User: What is the target, and where does the binder sit on it?

Advisor: It is a bacterial HEPN domain-containing protein. The binder, a nanobody, is modelled against a helical surface rich in arginine and aromatic residues, together with a neighbouring polar loop.

User: Here is the target sequence: MALTPEQKELAKHRFERAKTTLNEAIDEVSRRNFRLAVNRAYYSVFYAMRAFLATVNKDSSKHSGVMSLFNQHFIKTGIVSEISFKSVQALMDLRHEGDYQDFAKITEEEAKGAVETAKIVITMLKETFEKIKES

And here is the starting nanobody: ELQLVESGGGLVQAGGSLTVSCAASGSISGMYIMGWSRQAPGKERELVAEIYKEGITYYADTVKGRFTISRDNAKNTLYLQMNSLKPEDTAMYYCAASLDEFKPMGNWPYWGQGTQVTVSG

How do they meet?

Advisor: With each chain numbered sequentially, rather than by an antibody scheme, the binder's CDR2 covers target Leu10, His13 and Arg14 and reaches the loop at Asn57. CDR3 lies across target Arg17, Tyr43, Tyr47 and Ser61 to His63. All structures and binding outcomes here are computer predictions, not measurements. Each variant is built on, and compared with, the best so far, called the working design.

User: What happens with asparagine in place of the binder's Tyr32 and valine in place of Pro104?

Advisor: The variant scores below the start. Tyr32 in CDR1 originally hydrogen-bonds to target His13 and Arg17, while Pro104 in CDR3 nestles against target Phe46 and the loop. The variant cannot be placed reliably, and neither mutation can be singled out.

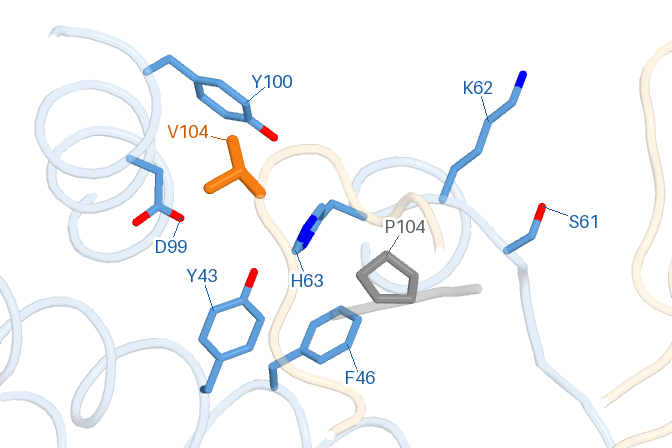
Valine (orange) in place of Pro104 (gray), overlaid on the earlier pose, with target residues including Phe46 and His63 in blue. In every panel, a dashed line is a polar contact in that particular model; a bond that most other predictions lack is treated as absent in the text.

User: And phenylalanine in place of Tyr52, with tryptophan in place of Tyr58?

Advisor: The prediction is about level, so the start remains the working design. Both CDR2 positions still touch target Leu10. Position 52 loses its hydrogen bond to target Arg14, and position 58 trades one with the target's Asp59 backbone for one with Asn57. Preserved aromatic packing may cushion these changes.

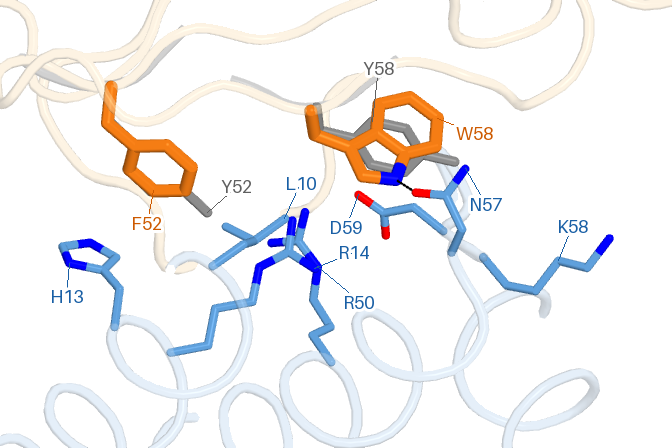
Phenylalanine in place of Tyr52 and tryptophan in place of Tyr58, near target Leu10, Arg14 and Asn57.

User: What about aspartate in place of Gly106?

Advisor: It comes out far ahead in the prediction and becomes the working design. Glycine offers only a backbone hydrogen bond to target Ser61. Aspartate keeps that, adds another hydrogen bond to Ser61, and rests against both it and target Lys62. A short acidic side chain probably suits this hydroxyl-bearing, positively charged stretch.

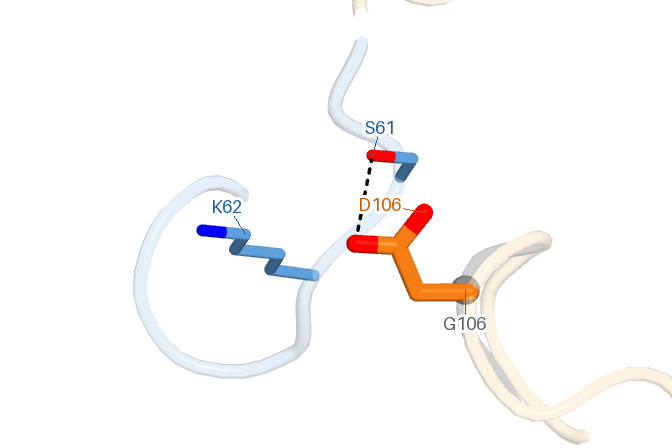
Aspartate in place of Gly106, beside target Ser61 and Lys62.

User: How about histidine in place of Tyr32 and threonine in place of Tyr58?

Advisor: There is little predicted change, and neither is kept. Position 32 loses its hydrogen bond to target His13, which binder Glu101 picks up. Threonine lets go of the target loop but still touches Leu10, suggesting that a ring at 58 is not essential.

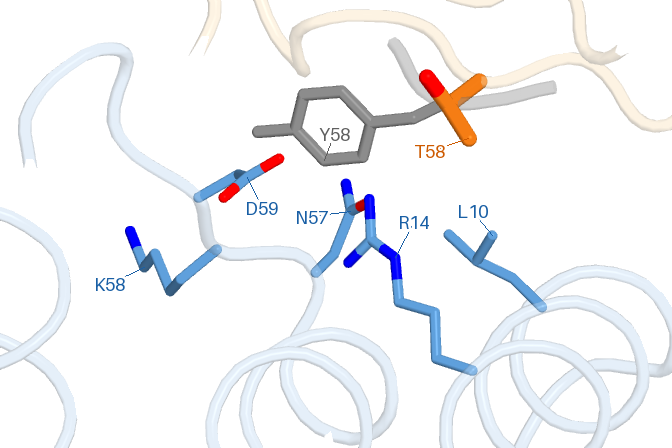
Threonine in place of Tyr58, with target Leu10 and Asn57 to Asp59.

User: What of tyrosine in place of Glu50 and histidine in place of Lys103?

Advisor: This pair scores far below the working design. Glu50 in CDR2 normally forms salt bridges with target Arg14 and Arg50, and Lys103 leans on target Tyr43. Replacing the acid with a bulky neutral ring is a plausible cause, but no dependable pose emerges and the mutations are not separated.

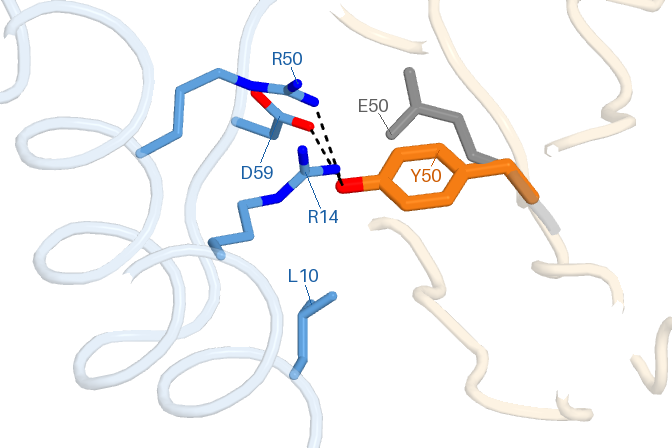
Tyrosine in place of Glu50, near target Arg14, Arg50 and Asp59.

User: And tyrosine in place of Thr57, with glycine in place of Tyr58?

Advisor: The predicted effect is strongly negative. Thr57 only grazes target Leu10, whereas Tyr58 spans Leu10 and the loop. Glycine may leave a gap and loosen CDR2, or the new ring at 57 may fit poorly; the modelled arrangement is too uncertain to tell.

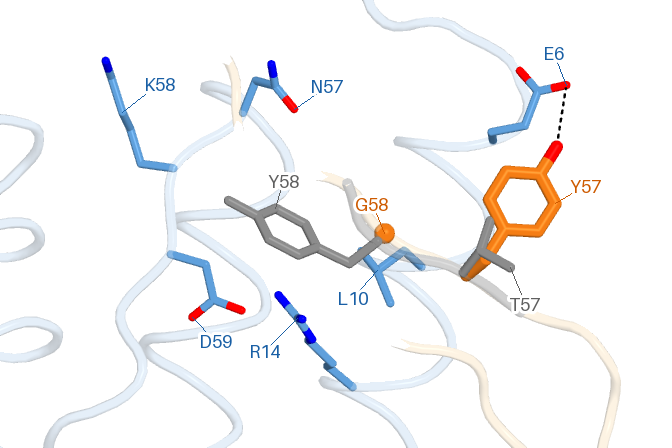
Tyrosine in place of Thr57 and glycine in place of Tyr58, near target Glu6, Leu10 and Asp59.

User: What does glycine in place of Phe102 do?

Advisor: It roughly ties with the working design, so phenylalanine stays. The ring lies against target Arg17, Thr21, Arg40 and Tyr43, while glycine hardly reaches the surface. New hydrogen bonds, from binder Glu101 to target His13 and between the backbones of binder Met105 and target Ser61, may compensate.

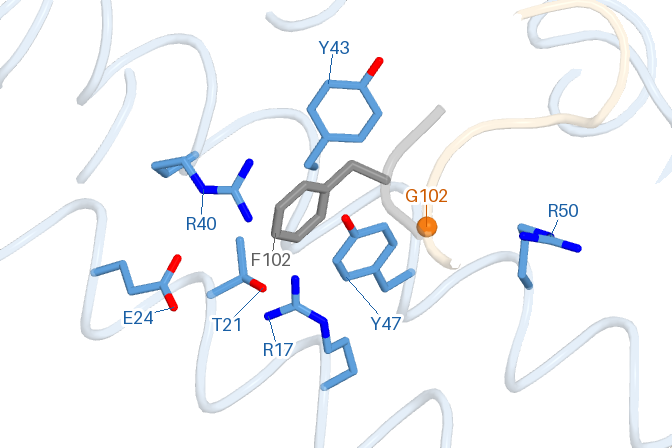
Glycine in place of Phe102, among target Arg17, Thr21, Arg40 and Tyr43.

User: How does phenylalanine in place of Tyr32 fare alongside glutamate in place of Asn107?

Advisor: The variant scores above the working design, and both mutations carry forward. Phe32 has no hydroxyl for target His13 and makes no lasting contact. In CDR3, however, Glu107 hydrogen-bonds to target His63, which asparagine only brushes. Glutamate's longer reach could explain the gain, though the credit belongs to the pair.

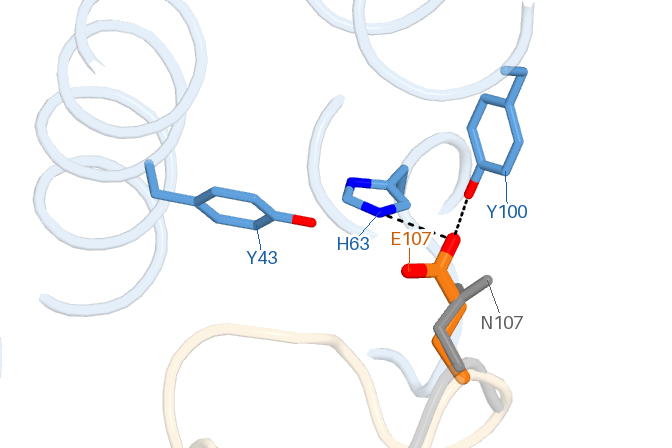
Glutamate in place of Asn107, with target Tyr43, His63 and Tyr100.

User: What about leucine in place of Tyr58 and alanine in place of Asp106?

Advisor: That falls far behind in the prediction, with no trustworthy placement. Leucine cannot make tyrosine's hydrogen bond to the target's Asp59 backbone, and alanine lacks aspartate's polar group for target Ser61. The binder may be losing its hold on two parts of the loop at once.

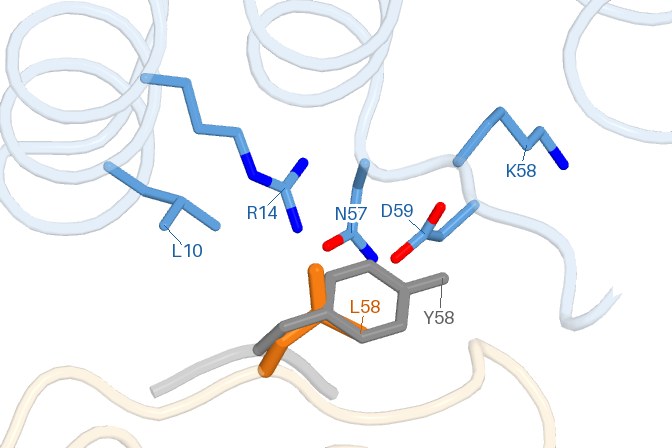
Leucine in place of Tyr58, near target Leu10, Lys58 and Asp59.

User: And asparagine in place of Pro104?

Advisor: It has a large negative predicted effect. Proline fits against target Phe46, Ser61, Lys62 and His63, while the variant has no clear docking position. A polar amide may be poorly satisfied beside the Phe46 ring.

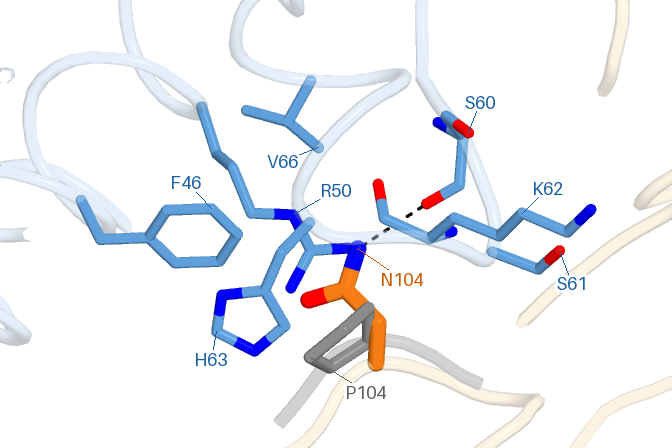
Asparagine in place of Pro104, beside target Phe46 and Ser61 to His63.

User: What happens with aspartate in place of Tyr58?

Advisor: The variant scores far below the working design. Aspartate still touches target Leu10 and even forms a salt bridge with Arg14, but it gives up the loop packing and sits close to the target's negative Asp59. The backbone of binder Tyr59 also loses a hydrogen bond to target Asn57. Since the threonine variant tolerates losing that packing, charge repulsion is the likelier problem.

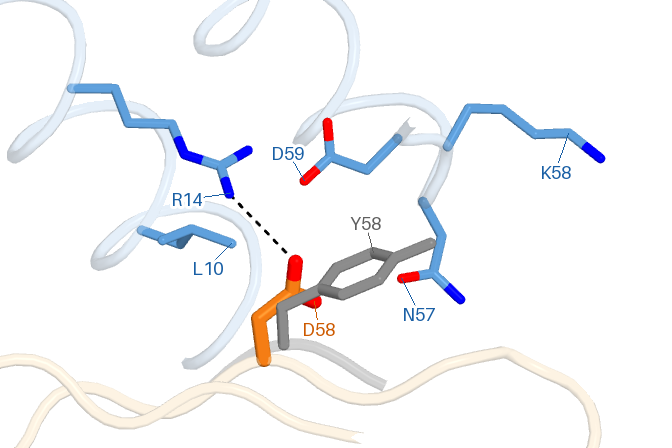
Aspartate in place of Tyr58, with target Leu10, Arg14 and Asp59.

User: How about tyrosine in place of Pro104?

Advisor: It comes out far behind in the prediction. No reliable pose shows where the ring goes, but the space that proline fills between target Phe46 and the loop is probably too small for it.

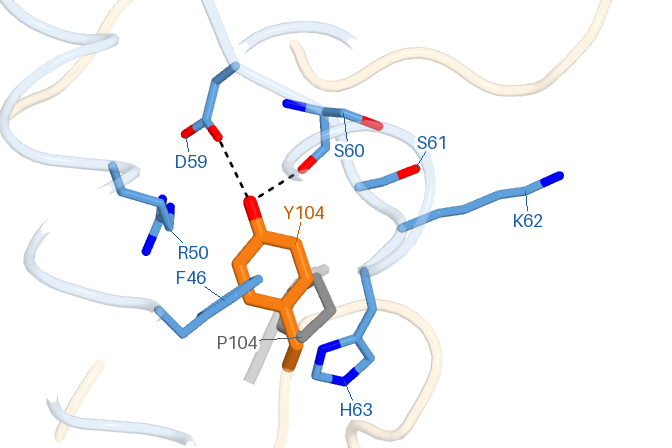
Tyrosine in place of Pro104, near target Phe46, Arg50 and Ser61.

User: And phenylalanine in place of Tyr58, with valine in place of Pro104?

Advisor: The predicted effect is positive, making this the working design. Phe58 keeps the packing against target Leu10 and Asn57 to Asp59, without tyrosine's hydrogen bond. Val104 retains proline's contacts except target His63, and binder Lys64 gains a hydrogen bond to target Asn57. Neither mutation is isolated, but compact, nonpolar valine seems to fit. Its earlier setback may therefore reflect the accompanying Asn32 or the different background.

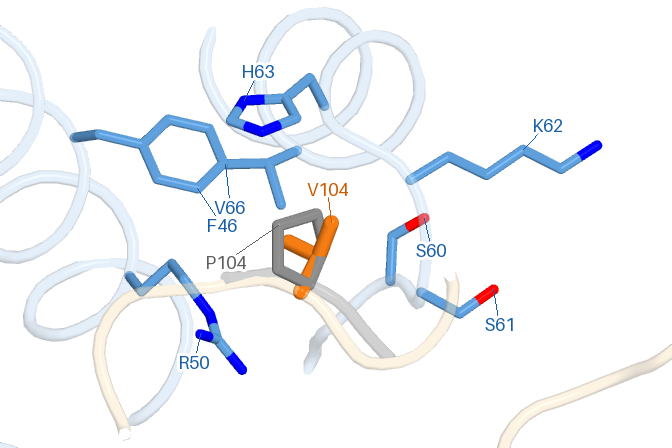
Valine in place of Pro104, with target Phe46, Ser61 and Lys62.

User: What of tyrosine in place of Phe58 together with glycine in place of Phe102?

Advisor: Together they score below the working design. Tyr58 touches the same residues as phenylalanine, but Gly102 gives up the ring's packing, and target Tyr47 loses hydrogen bonds to binder Tyr52 and the Glu101 backbone. The bond from binder Lys64 to target Asn57 also goes. Glycine is neutral in the earlier background, so it cannot simply take the blame.

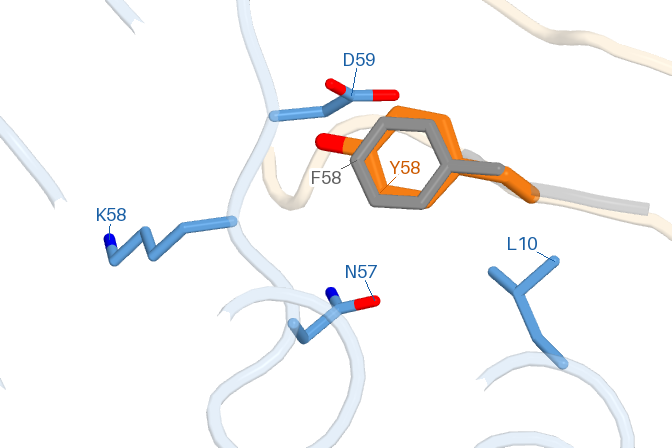
Tyrosine in place of Phe58, beside target Leu10 and Asn57 to Asp59.

User: What does aspartate in place of Phe102 do?

Advisor: The prediction puts it behind. Aspartate makes salt bridges with target Arg17 and Arg40 and still touches Tyr43, but loses the ring's contact with Thr21 and Tyr47. Hydrogen bonds from binder Tyr52 and Glu101 to target Tyr47 also disappear. The new charge pairs apparently do not repay that disruption.

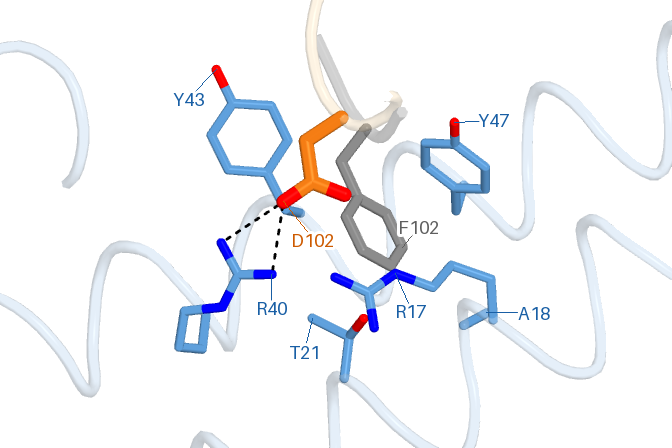
Aspartate in place of Phe102, among target Arg17, Arg40, Tyr43 and Tyr47.

User: And glycine in place of Phe58, with leucine in place of Glu101?

Advisor: This variant scores far below the working design. Glycine keeps only a faint contact with target Leu10. Leucine still lies against target Arg17 and Tyr47, but loses glutamate's salt bridge to Arg17 and its side-chain hydrogen bonds to His13 and Tyr47. Either loss could matter.

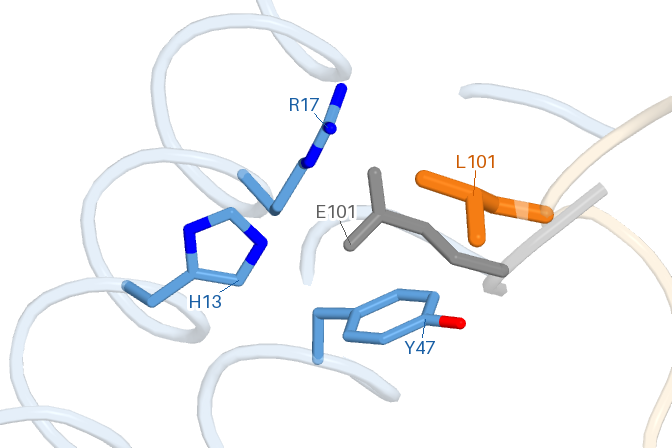
Leucine in place of Glu101, with target His13, Arg17 and Tyr47.

User: Which design is best overall?

Advisor: The one carrying Phe32, Phe58, Val104, Asp106 and Glu107. It comes out far ahead of the start, with a confidently predicted interface.

Its sequence is: ELQLVESGGGLVQAGGSLTVSCAASGSISGMFIMGWSRQAPGKERELVAEIYKEGITFYADTVKGRFTISRDNAKNTLYLQMNSLKPEDTAMYYCAASLDEFKVMDEWPYWGQGTQVTVSG

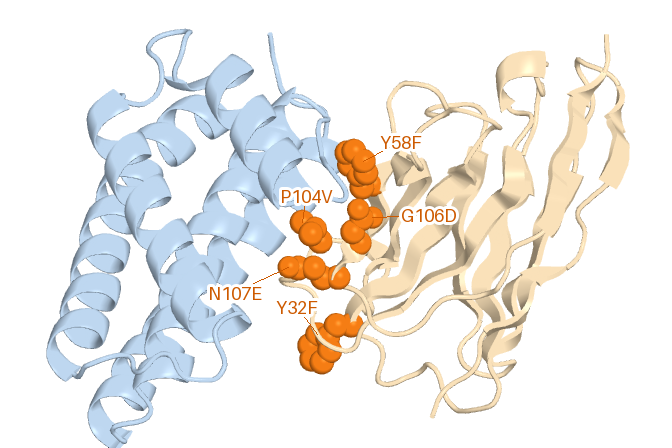
The whole final complex, with the target pale blue, the binder pale orange and side chains that differ from the start as orange spheres.

User: So what does this target want from a binder?

Advisor: The predictions favor well-placed acids. The clearest case is binder Asp106, against target Ser61. The best design also pairs Glu50 with target Arg14 and Arg50, Glu101 with target Arg17, and Glu107 with target His63 and Arg95, although evidence for these comes only from paired mutations.

Around those charges, they favor nonpolar packing: binder Tyr52, Ile56 and Phe58 over target Leu10, and a compact valine or proline at 104 against target Phe46. Phenylalanine is the safer choice at binder position 102, though dispensable in one background, and position 32 needs no steady contact.

They disfavor asparagine or tyrosine at 104, and both variants with glycine at 58 fare poorly. Acids are not welcome everywhere, either: aspartate at 58 or 102 lowers predicted binding despite forming new salt bridges.